# Reading an antibody interface against a Brevundimonas head-tail connector protein

Our target is a head-tail connector protein from Brevundimonas, or possibly one domain of it: MVLVTLAQAKAHLRLIEDDEDTYVEGLIAAATEHIETVCGPEFEEASSAQHYAALLMIGQWFDNRDEAVIPPAANALLRPFMLAF

Our starting binder is an antibody Fv, with heavy-chain and light-chain variable domains: VH: EVQLVQSGAEVKKPGASVKVSCKASGYTFTKLIIHWVRQAPGQGLEWIGGITPKSGTTKYRQKFQGRVTMTADTSTSTVYMELSSLRSEDTAVYYCARNNKILVGGETRFAMDVWGQGTLVTVSS VL: DVQVTQSPSSLSASVGDRVTITCRSSQSLDSSWGFNSLSWYLHKPGKAPQLLIYENSYRFSGVPDRFSGSGSGTDFTLTISSLQPEDFATYYCMQLSHDQFTFGQGTKVEIK

Co-folded model of the target and the binder:
């Protein structure tokens, strides 16, 4: 299951050109891995909140490439789906 | 009314295994994590592990890794905790508890709000 | 793993006293990654633990106003503003995150 497509991420970032596609694909993978980690198997269900949280993380990291900050809004959107061990 | 009802007391010998059940009712079983916590005589509360009933995904405290198995049966809304290679130190009251998701101030917050009545497991030679 | 340590281990107080119990975590709970928070429980012999405070400072439904939780980072406090006879119990703090669960060792509150 694909949480965010390259086209969706590029639309969010307002990118028209393809020259950053490999970098954006890396950001998609990183955001997806984070959400899978904190939400676990409940991630399998498609969710607008998880989708939008991923876009917020991708946007933050794209604009701030030397920082690994998770936007607070992304965490708030993910809370209903998080595993709370 | 939300309830977690546990199986009855058990007496076991060292080296045996015990399997305690926890039946949930009054809420959607698959939406909330069930945790297991124990209290040995004269000791504090100790987390053992937890299970996501929908997927069966588990997390165990490292101390219990290799000796504990948690499973869920969605058809009966029941979680099981099995502890093997029992020792006298495993004598305790075992509780299940759900970790609820409560909406407060527009945010989802976590609270272990409902607990089972406890199951005494006695391990004696 | 995060460890939490309660202080004191036990205390004696009179009805009407203000009681303060502290809980210190080995790592800051102010994390932007996932979530990490502290809860407080009351436990009486022969009964299941009862939730008092969740996510640092939120009072659970039905818990009397005399109970309050505060703190952030590594230092957390449970306050009972006016101790009542029914508050004789052992109190536990508990750290909770998306991947970890740790109880403090408990604080026994005895009524003089």
């Amino acid at each position: 299951m694909v949480l965010v497509t390259l086209a969706q991420a590029k639309a969010h970032l307002r990118l028209i050109e393809d020259d950053e596609d490999t970098y954006v694909e890396g950001l998609i993978a990183a955001a997806t891995e984070h959400i899978e980690t904190v939400c676990g198997p409940e991630f399998e269900e498609a969710s607008s909140a998880q989708h939008y949280a991923a876009l917020l993380m991708i946007g933050q990291w794209f604009d701030n490439r030397d920082e690994a900050v998770i936007p607070p809004a992304a965490n708030a959107l993910l809370r209903p789906f998080m595993l709370a061990f | 009314e939300v309830q977690l009802v546990q199986s009855g007391a058990e007496v076991k010998k060292p080296g045996a295994s015990v399997k305690v059940s926890c039946k949930a009712s009054g809420y959607t079983f698959t939406k909330l994590i069930i945790h297991w916590v124990r209290q040995a005589p004269g000791q504090g509360l100790e987390w053992i592990g937890g299970i996501t009933p929908k997927s069966g995904t588990t997390k165990y405290r490292q101390k219990f890794q290799g000796r504990v198995t948690m499973t869920a049966d969605t058809s009966t809304s029941t979680v099981y905790m099995e502890l093997s290679s029992l020792r006298s130190e495993d004598t305790a009251v075992y509780y299940c508890a759900r970790n609820n998701k409560i909406l407060v101030g527009g945010e989802t917050r976590f609270a272990m709000d409902v607990w089972g009545q406890g199951t005494l497991v006695t391990v004696s030679s | 793993d995060v460890q939490v340590t309660q202080s004191p281990s036990s205390l004696s107080a009179s009805v009407g006293d203000r009681v303060t119990i502290t809980c210190r975590s080995s790592q800051s709970l102010d994390s932007s990654w996932g979530f990490n928070s502290l809860s407080w429980y009351l436990h009486k012999p022969g009964k299941a633990p009862q939730l008092l405070i969740y996510e640092n400072s939120y009072r659970f439904s039905g818990v009397p106003d005399r109970f309050s939780g505060s703190g952030s980072g590594t230092d957390f406090t449970l306050t009972i503003s006016s101790l009542q006879p029914e508050d004789f119990a052992t109190y536990y703090c508990m750290q909770l995150s998306h991947d970890q669960f740790t109880f403090g060792q408990g604080t026994k509150v005895e009524i003089k």

We number sequentially along each chain. On the target, the site combines helical residues H34, T37, V38, W61, N75, A76, R79 and P80 with loop residues P41, E42, A68 to I70, and M82 to F85.

Every structure and binding outcome here is computed, and none comes from an experiment. Each mutant is compared with the parent sequence, meaning the best design so far. At the outset, the antibody cannot be placed reliably on the target.

## Heavy-chain E107->Y

Heavy-chain E107->Y is predicted to weaken binding. It trades a negative charge in CDR-H3 for an aromatic ring, but neither version docks convincingly, so we have no contacts to explain the result.

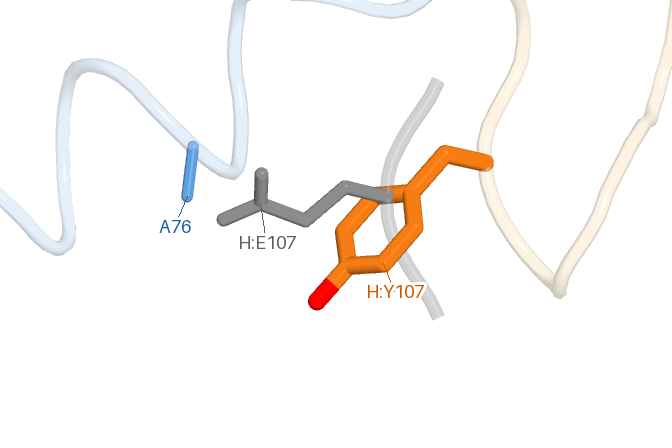
Heavy-chain E107->Y with target A76, showing the old side chain in gray, the new one in orange and the target in blue. Throughout, dashed lines are the polar contacts of just the one model drawn; the discussion ignores those that don't recur across predictions.

## Heavy-chain T108->D

In predicted binding, heavy-chain T108->D makes the antibody inferior to the parent sequence. A small, neutral CDR-H3 residue becomes an acid. The placement is uncertain before and after, which leaves the cause open.

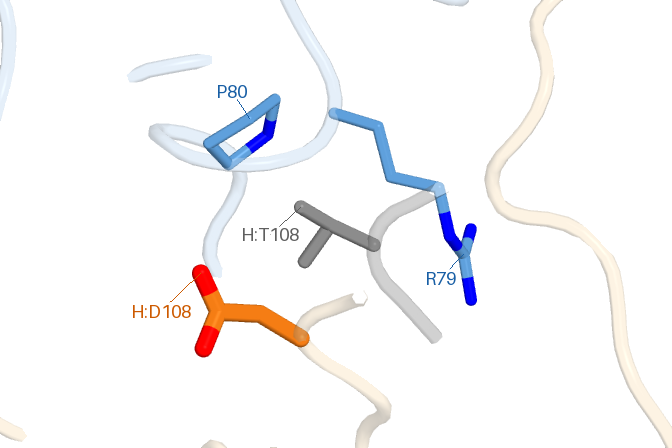
Heavy-chain T108->D with target R79 and P80.

## Heavy-chain F110->W

Should we adopt heavy-chain F110->W, the target is expected to be held more weakly. Tryptophan keeps this CDR-H3 position aromatic and adds bulk, but without a dependable complex we cannot tell whether size is the problem.

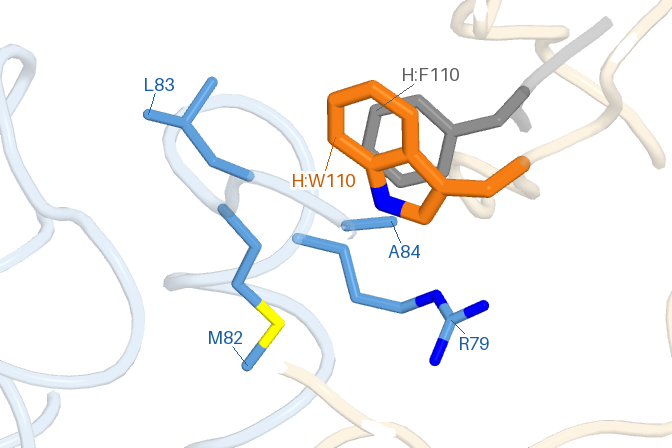
Heavy-chain F110->W with target R79, M82, L83 and A84.

## Light-chain Q100->G

For modelled binding, light-chain Q100->G is beneficial. We now have a credible complex, in which this CDR-L3 glycine just grazes target F85. With so little direct contact, the gain may come from clearing away the glutamine side chain or letting the loop bend differently. We carry this swap forward.

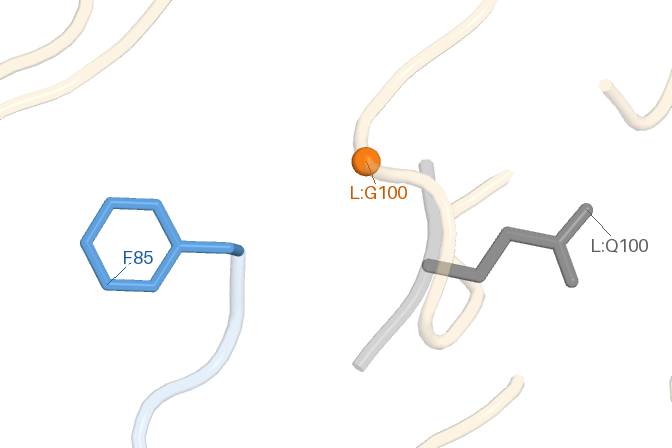
Light-chain Q100->G with target F85.

## Heavy-chain R109->H

Heavy-chain R109->H weakens predicted binding. The CDR-H3 arginine only brushes target R79, and you might expect that removing one of two neighboring positive charges would help. Yet the histidine mutant has no reliable placement, a loss that this marginal contact does not explain.

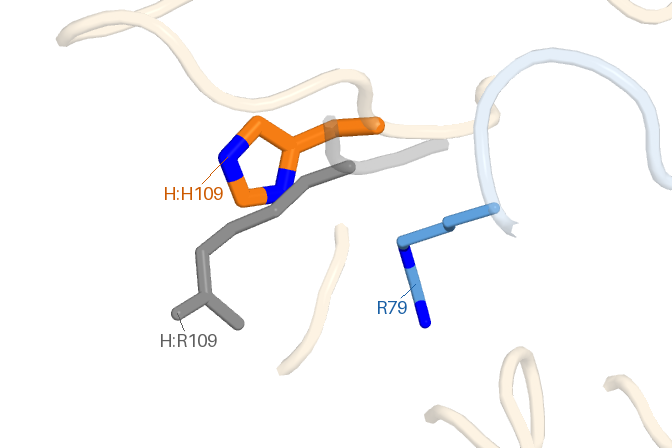
Heavy-chain R109->H with target R79.

## Heavy-chain K59->F

Heavy-chain K59->F leaves the antibody far inferior to the parent sequence in computed binding. This CDR-H2 lysine lies against target F85, and with phenylalanine the docking becomes uncertain. Lysine offers a flexible hydrocarbon stem, which may fit beside the target's ring where a second rigid ring cannot.

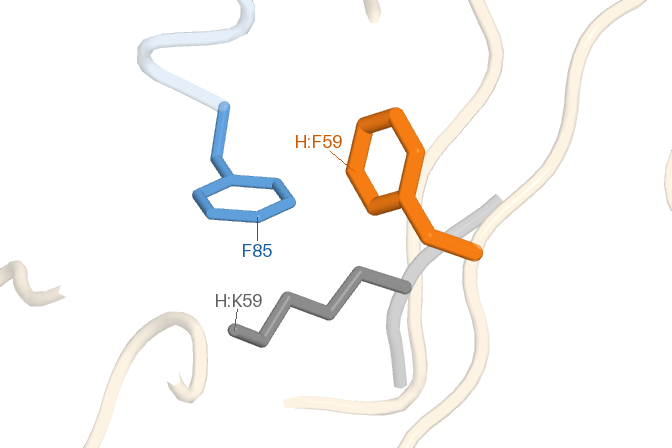
Heavy-chain K59->F with target F85.

## Heavy-chain T108->E

With heavy-chain T108->E, we expect the target to be held much more weakly. The threonine hydrogen-bonds through its backbone to target R79 and rests against target P80, whereas the glutamate mutant finds no convincing position. Both acids have now fared poorly here, suggesting that a compact, neutral residue better suits the proline's nonpolar ring.

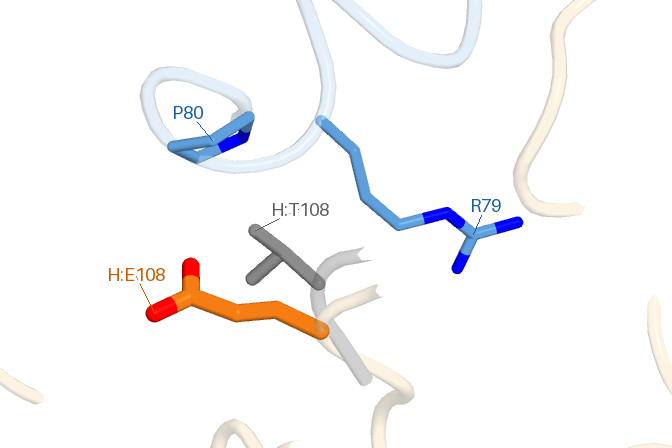
Heavy-chain T108->E with target R79 and P80.

## Heavy-chain F110->I

For predicted binding, heavy-chain F110->I is harmful. The phenylalanine sits against target R79 and A84, and with isoleucine the complex is no longer well defined. Both side chains are hydrophobic, so the flat shape or reach of the ring probably matters.

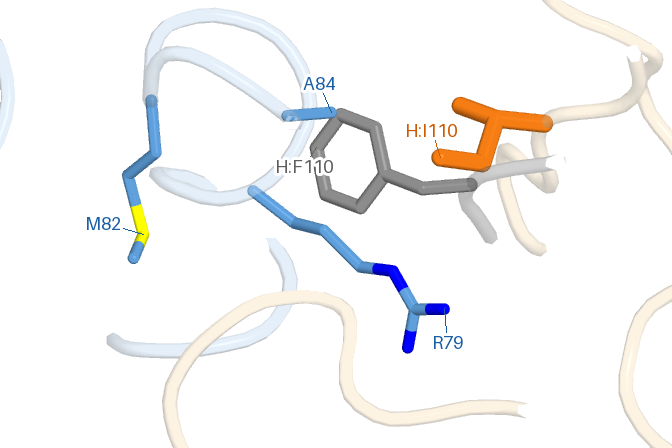
Heavy-chain F110->I with target R79, M82 and A84.

## Heavy-chain K101->V

Heavy-chain K101->V greatly weakens modelled binding. This CDR-H3 lysine touches target P80 and donates a hydrogen bond to its backbone. Valine is short and has no side-chain donor, which plausibly explains why the mutant cannot be placed with confidence.

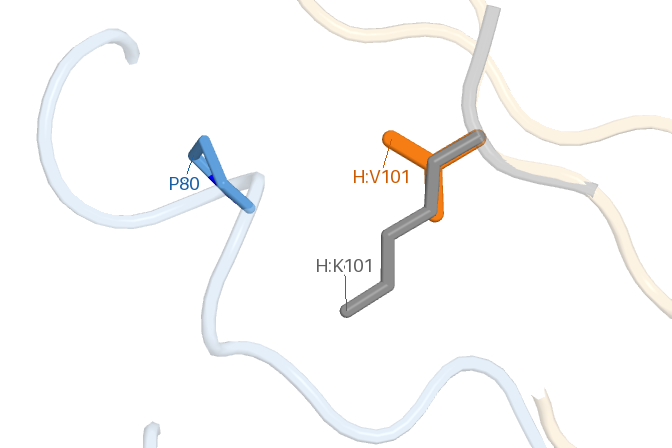
Heavy-chain K101->V, overlaid on the parent sequence's pose, with target P80.

## Light-chain F101->S

In terms of predicted binding, light-chain F101->S makes the antibody superior to the parent sequence. The CDR-L3 phenylalanine leans on target F85, while serine hydrogen-bonds to that residue's backbone through both its own backbone and its hydroxyl. A small polar residue seems better matched to this end of the target chain.

Elsewhere, heavy-chain I33 gains contact with target A84, and heavy-chain E107 settles against target R79 in a salt bridge. Light-chain G34 loses a backbone hydrogen bond to that arginine. The swap joins the parent sequence.

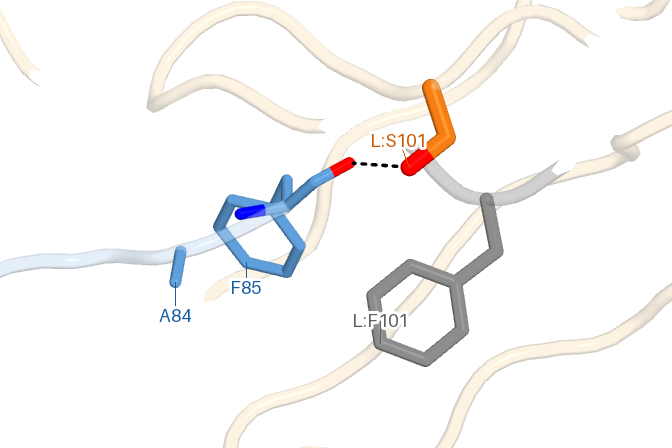
Light-chain F101->S with target A84 and F85.

## Heavy-chain F110->A

Should we take heavy-chain F110->A, the predicted hold on the target becomes far weaker. The ring contacts target R79 and A84, but alanine scarcely reaches A84. Heavy-chain S55 also loses its packing against target P41, as does heavy-chain E107 against target R79.

Heavy-chain W47 now meets target F85, and heavy-chain R109 no longer sits close to the like charge of target R79, but these apparently cannot compensate. Taken with tryptophan and isoleucine, alanine points to a space that suits phenylalanine in both size and shape.

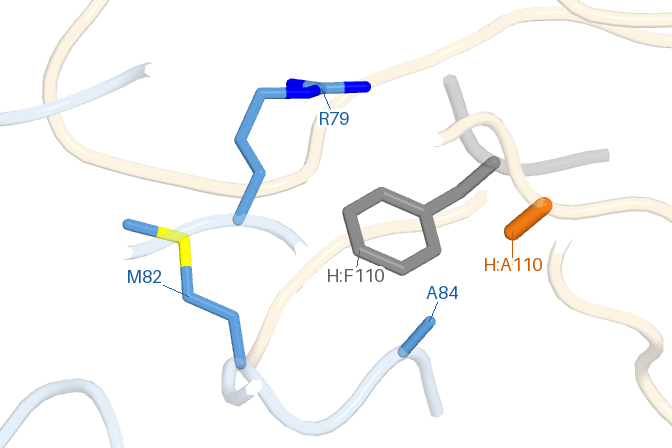
Heavy-chain F110->A with target R79, M82 and A84.

## Heavy-chain E107->Y on the current parent sequence

For computed binding, heavy-chain E107->Y is now essentially inconsequential. Glutamate packs against target R79 and forms a salt bridge with it. Tyrosine keeps the packing, substitutes a hydrogen bond and also reaches target A76, which looks like an even trade. The same swap is unfavorable in the starting antibody, so its effect depends on the surrounding sequence. We keep glutamate.

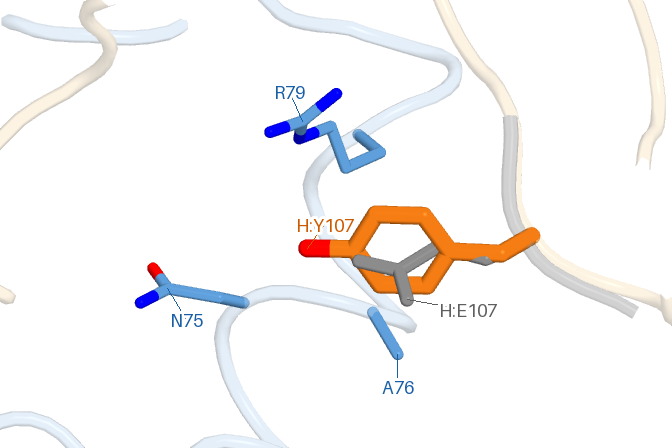
Heavy-chain E107->Y with target N75, A76 and R79.

## Light-chain E55->Q

Light-chain E55->Q sharply weakens predicted binding. This CDR-L2 glutamate forms a salt bridge with target R79, and the glutamine mutant has no trustworthy docking. Because glutamine is nearly the same size and shape, the negative charge is very likely what counts.

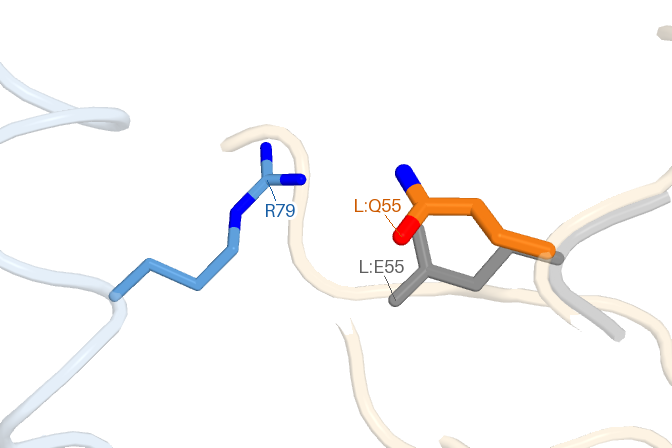
Light-chain E55->Q with target R79.

## Light-chain S32->F

Light-chain S32->F puts the antibody below the parent sequence in modelled binding. The CDR-L1 serine touches target I70 and hydrogen-bonds to its backbone, while its own backbone bonds to target N75. Phenylalanine gives these up for packing against target A68, and neighboring light-chain W33 loses its hydrogen bond to the backbone of that alanine. The new nonpolar contact seems too little to repay the lost polar ones.

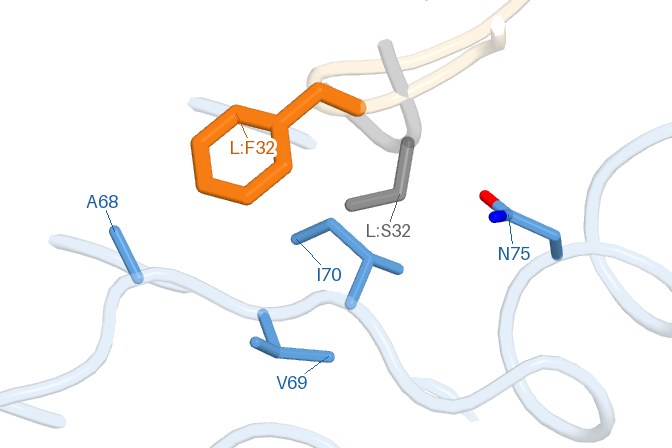
Light-chain S32->F with target A68, V69, I70 and N75.

## Light-chain G34->F

If we adopt light-chain G34->F, the target is predicted to be held far more tightly. Glycine at this CDR-L1 position hardly meets target H34, whereas phenylalanine lies against both H34 and V38 on the target helix. The ring presumably covers surface that glycine leaves bare.

Light-chain W33 gains a backbone hydrogen bond to target H34 and contact with target V69, and light-chain H98 bonds to the backbone of target T37. In exchange, light-chain W33 loses its bond to the backbone of target A68, light-chain F35 leaves target M82, and heavy-chain F110 leaves target R79. We carry the swap forward.

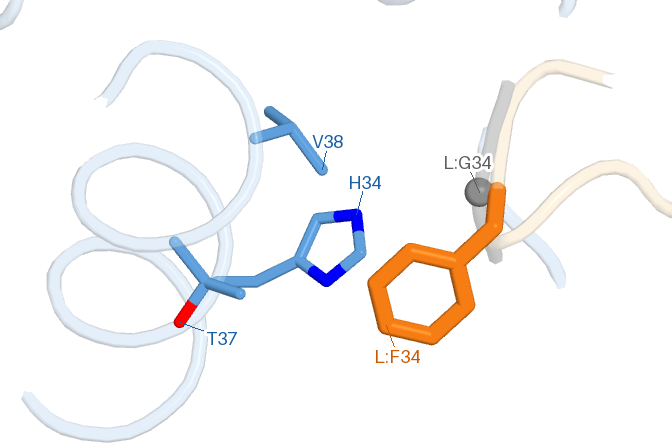
Light-chain G34->F with target H34, T37 and V38.

## Heavy-chain G50->I

For predicted binding, heavy-chain G50->I is very harmful. This CDR-H2 glycine makes only a glancing contact with target F85, and isoleucine leaves the complex unresolved. A branched side chain may crowd the target's ring or distort the antibody around it. So a lightly touching glycine does not always mark space we can fill.

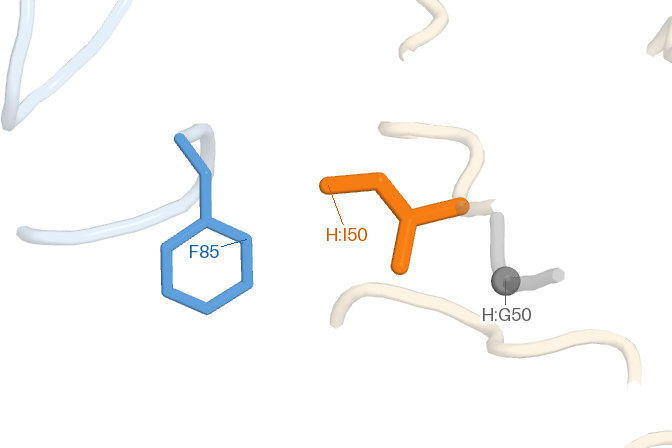
Heavy-chain G50->I with target F85.

## Light-chain G34->F + Q100->G + F101->S

The best design of the series carries light-chain G34->F + Q100->G + F101->S. It has a confidently modelled interface and is predicted to bind far better than the start.

Here is its sequence: VH: EVQLVQSGAEVKKPGASVKVSCKASGYTFTKLIIHWVRQAPGQGLEWIGGITPKSGTTKYRQKFQGRVTMTADTSTSTVYMELSSLRSEDTAVYYCARNNKILVGGETRFAMDVWGQGTLVTVSS VL: DVQVTQSPSSLSASVGDRVTITCRSSQSLDSSWFFNSLSWYLHKPGKAPQLLIYENSYRFSGVPDRFSGSGSGTDFTLTISSLQPEDFATYYCMQLSHDGSTFGQGTKVEIK

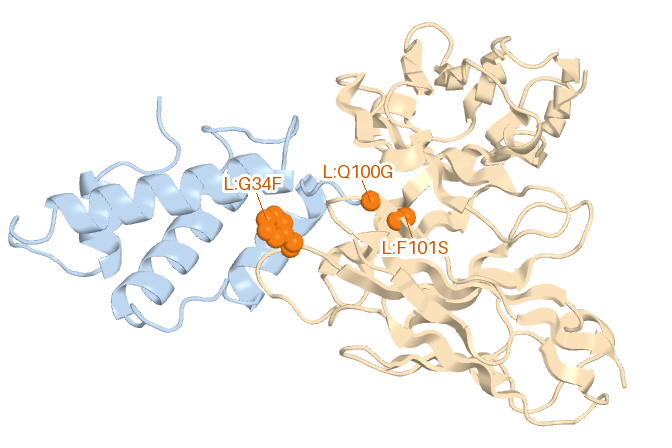
The whole final complex, with the target in pale blue, the antibody in pale orange and the side chains that differ from the start as orange spheres.

So what does this target want? The predictions favor surrounding target F85 with heavy-chain I33, H35 and K59 and light-chain L96, while light-chain S97 and S101 hydrogen-bond to its backbone. Small residues are preferred nearby: glycine at heavy-chain 50 and light-chain 100, and serine at light-chain 101.

Around target R79 and P80, they favor an acid at light-chain 55, a neutral threonine at heavy-chain 108 and a long hydrogen-bond donor at heavy-chain 101. Heavy-chain 107 accepts glutamate or tyrosine once the CDR-L3 swaps are present, and heavy-chain 110 does best with phenylalanine, beside target A84. In CDR-L1, they favor an aromatic ring at light-chain 34 against target H34 and V38, next to the broadly packed light-chain W33 and a small polar residue at light-chain 32.

The predictions argue against adding bulk at heavy-chain 50 or light-chain 32, putting a ring at heavy-chain 59 or an acid at heavy-chain 108, and replacing heavy-chain F110. They also argue against giving up the charged side chains of light-chain E55 and heavy-chain K101 and R109.